# A nanobody against the helices and loop of a regulator domain

A tyrosine set among leucines and phenylalanines marked the site studied here. It belonged to the target, an HTH-type transcriptional regulator MT1864/Rv1816-like C-terminal domain-containing protein from Actinomycetes. All structures and binding outcomes below were computed, and none was tested by experiment.

Target: MVAHVLDELADRVAAALAGRAGKDALVAFATAYREFAKAHPGRYAATQPRLDPQKATPEVVAAGRRHAELTRAILRGYGVPESEQTPAVRLLSSTFHGYVTLEIAGGFAHTGDVDASWSRILDALDVTLRNWPTD

Starting nanobody: QVQLQESGGGLVQAGGSLRLSCAASGSISDGYWRGWYRQAPGKEREFVAAINSGGSTKYADSVKGRFTISRDNAKNTVYLQMNSLKPEDTAVYYCAVVVADFYISAYWGQGTQVTVSS

Computed backbone of the complex, before any changes:
Amino acid sequence: MVAHVLDELADRVAAALAGRAGKDALVAFATAYREFAKAHPGRYAATQPRLDPQKATPEVVAAGRRHAELTRAILRGYGVPESEQTPAVRLLSSTFHGYVTLEIAGGFAHTGDVDASWSRILDALDVTLRNWPTD
Amino acid sequence: QVQLQESGGGLVQAGGSLRLSCAASGSISDGYWRGWYRQAPGKEREFVAAINSGGSTKYADSVKGRFTISRDNAKNTVYLQMNSLKPEDTAVYYCAVVVADFYISAYWGQGTQVTVSS
Repeated sequence: MVAHVLDELADRVAAALAGRAGKDALVAFATAYREFAKAHPGRYAATQPRLDPQKATPEVVAAGRRHAELTRAILRGYGVPESEQTPAVRLLSSTFHGYVTLEIAGGFAHTGDVDASWSRILDALDVTLRNWPTD
Repeated sequence: QVQLQESGGGLVQAGGSLRLSCAASGSISDGYWRGWYRQAPGKEREFVAAINSGGSTKYADSVKGRFTISRDNAKNTVYLQMNSLKPEDTAVYYCAVVVADFYISAYWGQGTQVTVSS
């Protein structure tokens, strides 16, 4: 079940990323993530990392690898070296998770400020990734 | 990228013991869980044992009391001590690093064959 949800989302993300690089790819990925979480908060919660190795079935792990490969492709487009991909992915995942979790819980005003601050965060991530340390 | 190398597999008689090793190399930080999975012919890959960076362990019910997972952080190596082996333990054993950044995923080794004869 989780694997099917992840595969469906990976199909959507892959389609959104097609032909995009750099900031365009980052924004497309971030948008798909946020829209999924907001539209399907229960399914989003079910897909969130639980570090339970007993639940790392081959099907779930394979679906998670698709998402990891899509994310790594974005980071390679920014020039982030292999040795730095883990911390860069964690920056993205923690930022997106934190923002959408607070947004879903009503932690922000429901005015234009929520979309504007999201857009500003993506600008900051773009600058950070463009300047990520190399080996 | 993480690179995982299993060793220690082989043929052993029932009741015997075997110790598997999994060395990790490359541009790796500590994984969230390091573990072992196994796959017998015609069966799905199944969880055997795992250990996290804090030393917490988990075991499949079928191996509790017989298998012990341990780690050597200086060598970036995880061990699986398998005692009281049974023919049903025959499988290819894969070591893994299980991570969860956006979603749960894993890096797998190539696998090492363990065959337990009666």

Residues are numbered sequentially along each chain, without an antibody numbering scheme. Each variant was built on, and compared with, the best design so far, called the template. Substitutions always refer to the binder.

## The helical pocket and its rim

At the start, binder F102 in CDR3 occupied a pocket of target F29, Y33, T71, V89, L92, S93 and F96. Beside it, binder Y103 lay against target L6, T47 and H67, while binder W33, F47 and A50 gathered around P53 in a target loop.

Y32->D, K58->Q and F102->Y, applied together, yielded a looser predicted binder. In CDR1, D32 lost the tyrosine's contacts with target L51 and R90, while Q58 in CDR2 added a hydrogen bond to target Q54. Y102 hydrogen-bonded to target Y33 but otherwise retained only S93. Its hydroxyl may have suited the oily pocket poorly, although it was not tested alone.

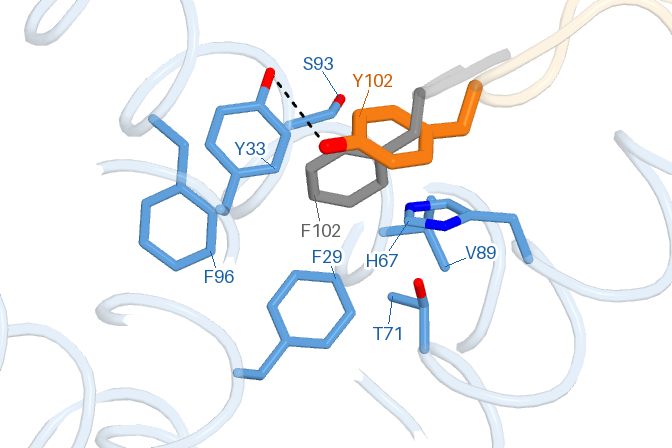
F102->Y is shown near target F29, Y33, S93 and F96, with the old side chain gray, the new one orange and target residues blue. Dashes in these pictures mark polar contacts in a single prediction; a bond that most other predictions lack is treated as absent in the text.

Introducing Y103->K alone brought a decline in predicted binding. The lysine kept target L6 and H67, exchanged T47 for G64 and hydrogen-bonded to target Y33. A charged, flexible chain was probably a poor replacement for a ring beside leucine.

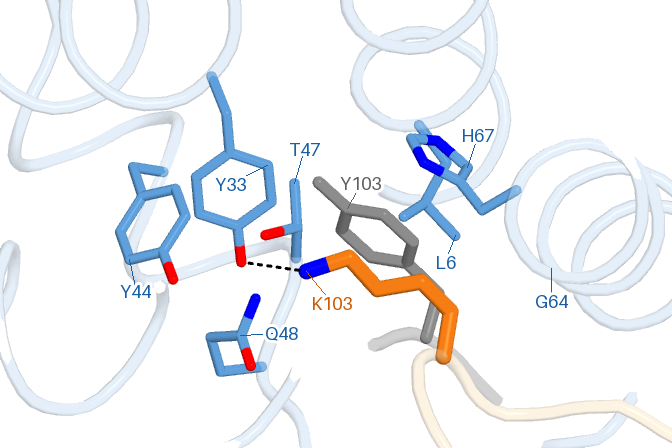
Y103->K is shown with target L6, Y33, T47, G64 and H67.

The variant with S27->P, I104->P and S105->A was expected to bind far less tightly than the template. It could not be placed reliably on the target. Binder I104 had rested on target A56 and S105 on G64 and R65, whereas S27 in CDR1 was peripheral. Proline restricts the backbone and might have distorted either binder loop.

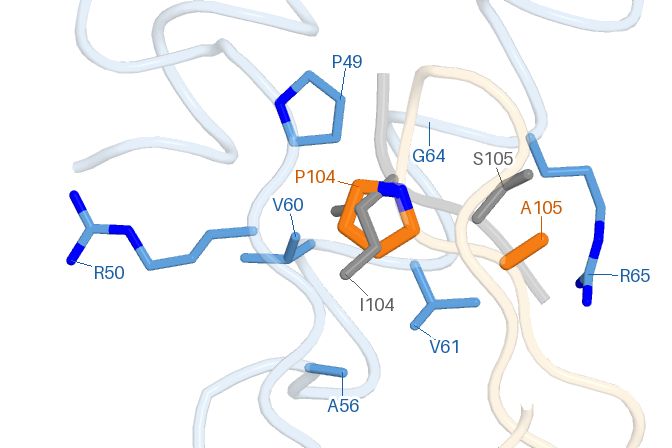
I104->P and S105->A are shown with target A56, V61, G64 and R65.

W33->Y, A100->R and F102->W yielded a tighter predicted binder, which became the template. Binder Y33 preserved the packing on target L51 and P53. R100 traded alanine's contact with L51 for a hydrogen bond to the target's P49 backbone, and W102 retained the pocket contacts except V89. Both a larger nonpolar ring and the new bond could have helped.

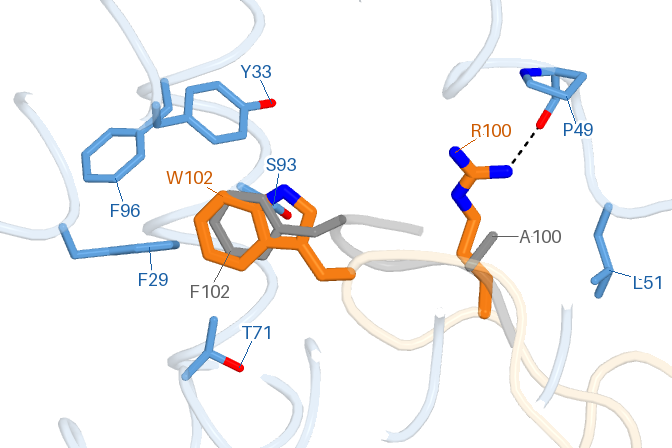
F102->W and A100->R are shown with target F29, Y33, P49, L51 and F96.

With Y33->V, V99->R and Y103->H came a steep decline in predicted binding. The smaller V33 lost target L51, and H103 lost T47. R99 hydrogen-bonded to target T86 but brought its positive charge close to R90. Thinner packing and repulsion were both plausible causes.

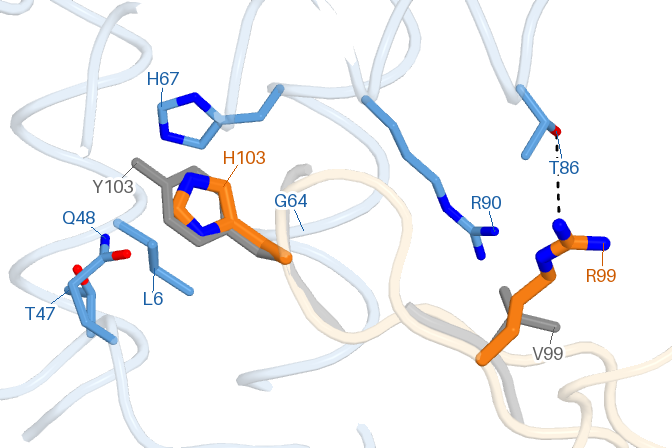
Y103->H and V99->R are shown with target L6, H67, T86 and R90.

The Y59->H, Y103->D and Y107->F variant was expected to bind much less tightly. No dependable model of the complex emerged. Binder Y59 had only grazed target Q54, and Y107 had leaned on R65. Given the earlier lysine result, suspicion fell on the charged D103 facing target L6.

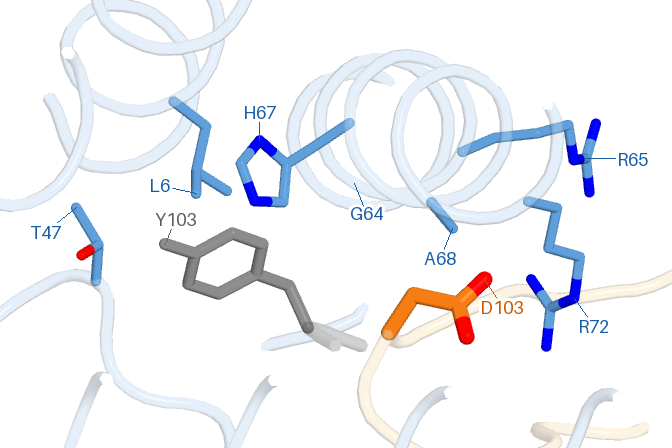
Y103->D is shown with target L6, T47 and H67.

## The loop and the arginine-bearing helices

Y32->D, K58->Q, I104->M and E105 in place of serine (S105->E) yielded a tighter predicted binder and the next template. D32 touched target L51, and Q58 exchanged a salt bridge with target D52 for a hydrogen bond to Q54. The flexible M104 kept target L51 and A56 and reached K55 and V61 in place of V60. Where serine had made little contact, E105 packed along the helix and formed salt bridges with target R65 and R72.

The first two substitutions had also appeared in the weaker Y102 variant. This suggested that the difference lay in CDR3, though the templates differed too.

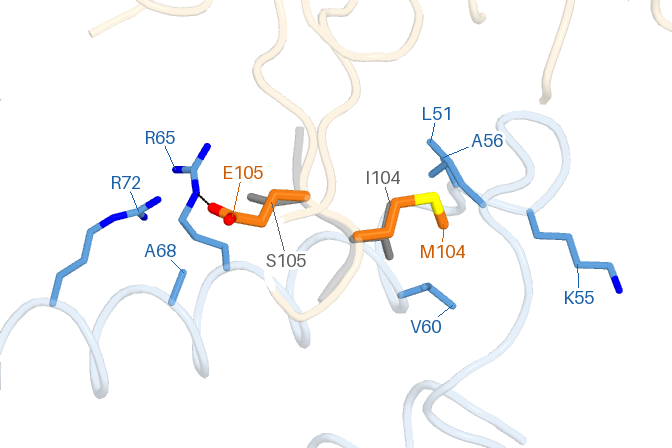
I104->M and S105->E are shown with target L51, K55, A56, R65 and R72.

Introducing Y59->Q, R100->S and D101->E gave no real shift in predicted binding, and the template was kept. Q59 made no lasting contact. S100 retained target L51 but lost hydrogen bonds to Q48 and P49, while E101 left R90 and S93 to hydrogen-bond with T86. The lost polar links were apparently dispensable or compensated.

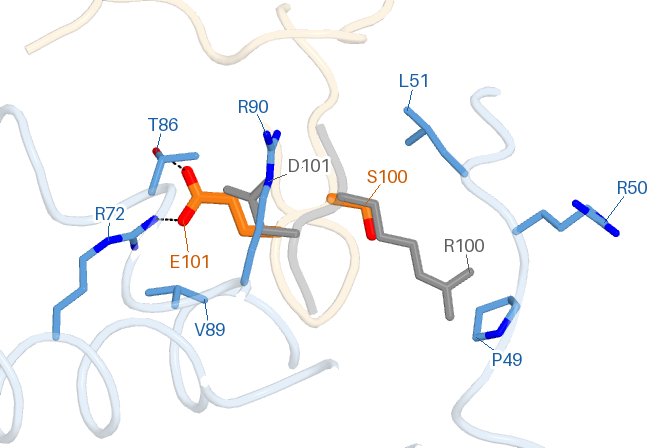
D101->E and R100->S are shown with target P49, L51, T86 and R90.

The V99->F variant was expected to bind more tightly and was carried forward. Neither side chain at this CDR3 position touched the target consistently. Binder Y103 regained target T47 and Y107 lost R65, but the contacts did not explain the gain.

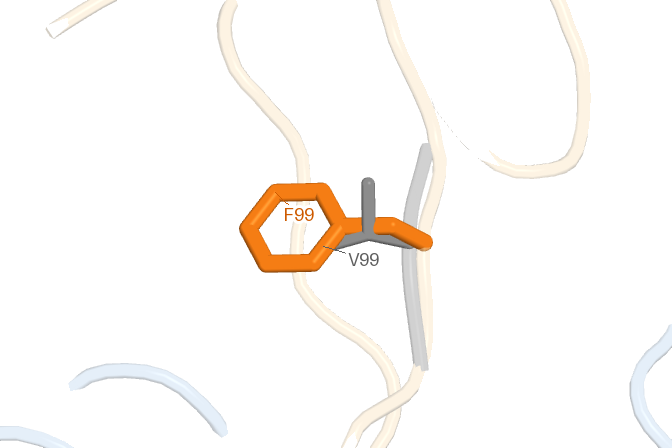
V99->F is shown with no target residue close enough to be drawn.

D32->I, R100->K and E105->I yielded a predicted binder about equivalent to the template, which stayed. I32 lost target L51, while K100 kept the bond to the P49 backbone and traded Q48 for L51. I105 packed on target G64 and R65, as glutamate had done without a salt bridge in this template. Packing there may therefore have mattered as much as charge.

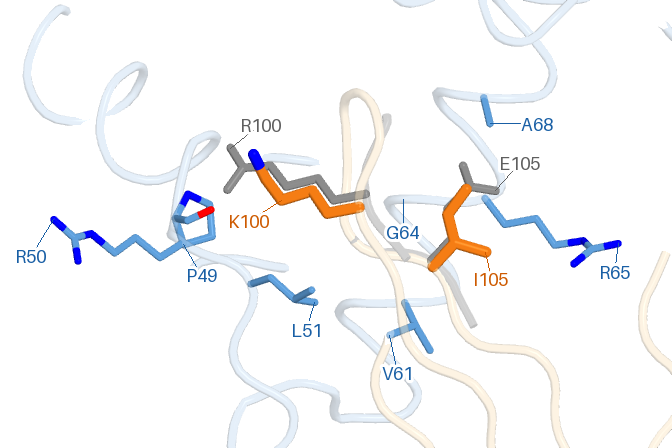
E105->I and R100->K are shown with target P49, L51, G64 and R65.

Introducing Q58->K, W102->F and M104->I, all returns to starting residues, lowered predicted binding. K58 lost the bond to target Q54, and I104 kept only L51. F102 touched just target Y33 and S93, without tryptophan's hydrogen bond to Y33. Phenylalanine had filled this pocket at the start, so its fit seemed to depend on the surrounding residues.

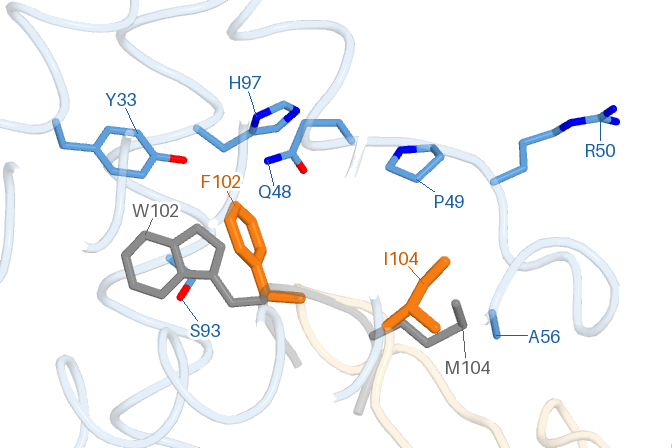
W102->F and M104->I are shown with target Y33, A56 and S93.

The Y33->D, A50->P and E105->L variant was expected to bind far less tightly. D33 lost target L51, P50 in CDR2 lost P53, and L105 moved from G64 to A68 while keeping R65. Binder framework contacts with target A56 and P58 also disappeared. Since isoleucine had been tolerated at 105, a weakened hold on the target loop was the likelier cause.

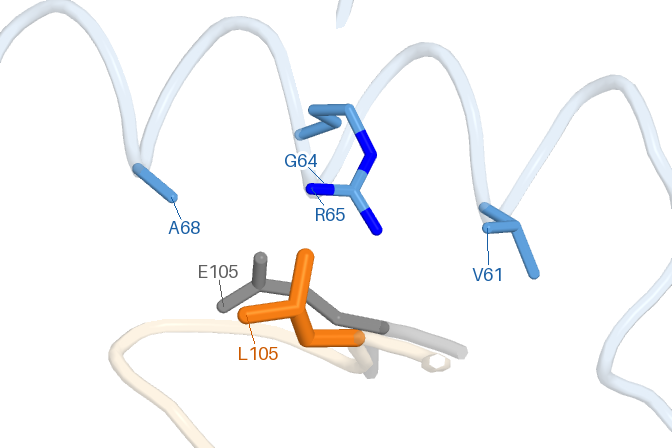
E105->L is shown with target V61, G64, R65 and A68.

## The pocket's flanks and the loop's proline

N52->D, D101->I and Y103->F yielded a tighter predicted binder, adopted as the template. Binder position 52 made no persistent contact before or after. I101 gave up a salt bridge to target R90 and a backbone hydrogen bond to S93, packing instead on T86 and V89. F103 kept the tyrosine's partners and added target L9, and binder E105 regained its salt bridge with R65. Nonpolar residues on both sides of W102 appeared to suit these largely uncharged patches.

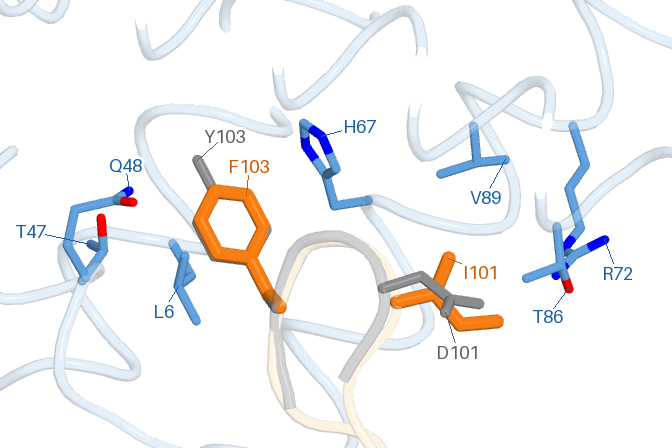
Y103->F and D101->I are shown with target L6, T47, H67, T86 and V89.

With Y33->H, I101->L and A106->M, predicted binding fell sharply. H33 and L101 kept their predecessors' partners. M106 still touched target V61, but its backbone lost the hydrogen bond to R65, and contacts with target L51, A56 and P58 slipped elsewhere. Methionine might have crowded the helix, though these modest changes did not clearly account for so large a fall.

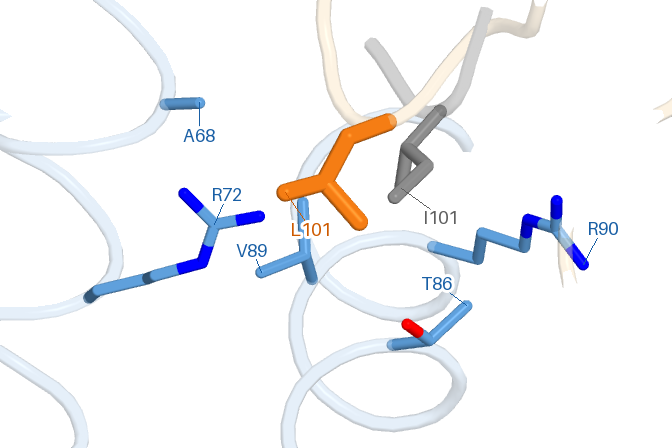
I101->L is shown with target T86, V89 and R90.

The Y33->V, V98->I and Y107->F variant was expected to bind less tightly. V33 kept target L51 and P53 this time, I98 added L51 to its contact with A56, and F107 remained marginal. Elsewhere, binder Y37 lost target A56, R100 lost L51 and A106 lost its bond to R65. The altered side chains may have unsettled their neighbors.

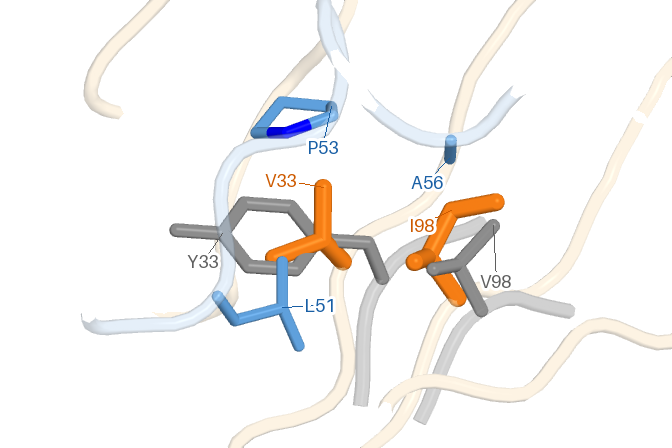
Y33->V and V98->I are shown with target L51, P53 and A56.

Q58->K, I101->D and E105->G yielded a far looser predicted binder, in a shifted pose. K58 exchanged target Q54 for a salt bridge with target D52. D101 left T86 and V89 without recovering its earlier link to R90, and G105 lost the packing and salt bridge at R65. Removing both supports probably let CDR3 slide.

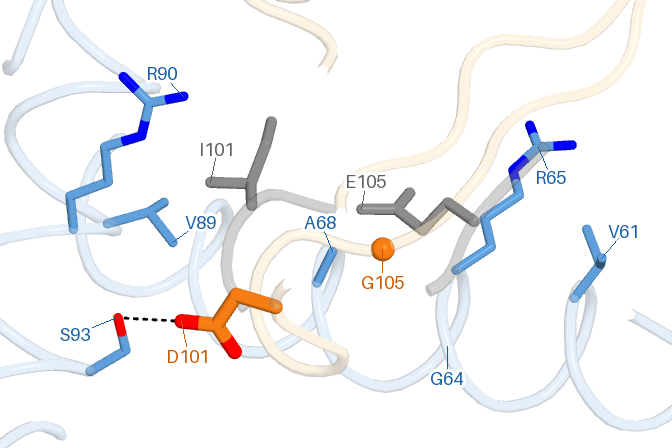
E105->G and I101->D are shown with target G64, R65, V89 and R90.

Introducing A50->E, F99->W and F103->Y brought a large decline in predicted binding, with no trustworthy pose. Tyrosine had served at 103 in earlier templates, which cast suspicion on the other substitutions. Glutamate placed bulk and charge where alanine had met target P53, and tryptophan enlarged a residue that had only brushed L51.

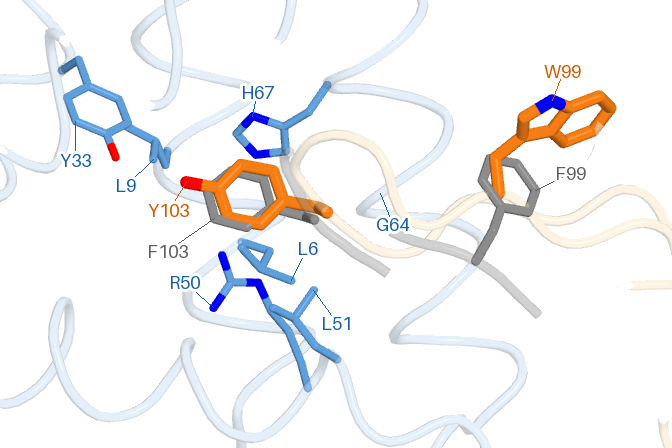
F103->Y and F99->W are shown with target L6, L9, L51 and H67.

## The whole interface

The best design was the variant that introduced N52->D, D101->I and Y103->F. It also carried Y32->D, W33->Y, K58->Q, V99->F, A100->R, F102->W, I104->M and S105->E. Its interface was modelled with confidence, and its predicted binding was far better than at the start.

Final nanobody: QVQLQESGGGLVQAGGSLRLSCAASGSISDGDYRGWYRQAPGKEREFVAAIDSGGSTQYADSVKGRFTISRDNAKNTVYLQMNSLKPEDTAVYYCAVVFRIWFMEAYWGQGTQVTVSS

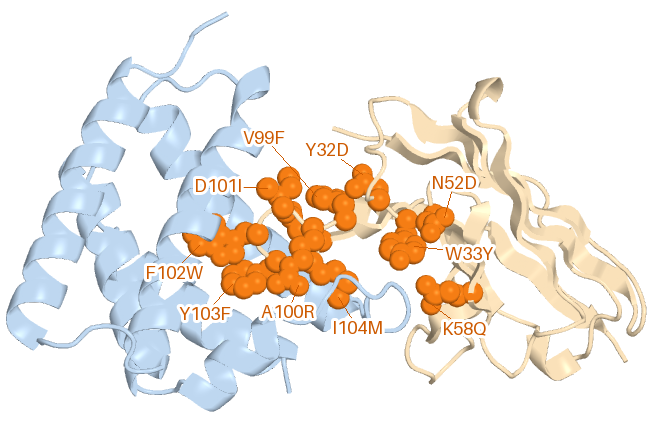
The final complex is shown with the target pale blue, the binder pale orange and side chains differing from the start as orange spheres.

The predictions favored a hydrophobic CDR3 tip: tryptophan at 102 in the pocket around target Y33 and F96, phenylalanine at 103 against L6 and L9, and isoleucine at 101 on T86 and V89. Around it they favored methionine at 104 along the target loop, glutamate or isoleucine at 105 against R65, and alanine at 106. Target L51, P53 and Q54 were best met by binder Y33, a small A50 and Q58. Position 100 tolerated arginine, lysine or serine, and phenylalanine at 99 helped without a clear contact.

The clearest thing to avoid was charge at 103. Proline at 104, glycine at 105, arginine at 99, replacements for A50 and smaller side chains at 33 also appeared only in variants predicted to bind less well, but always alongside other substitutions, so those warnings were less certain.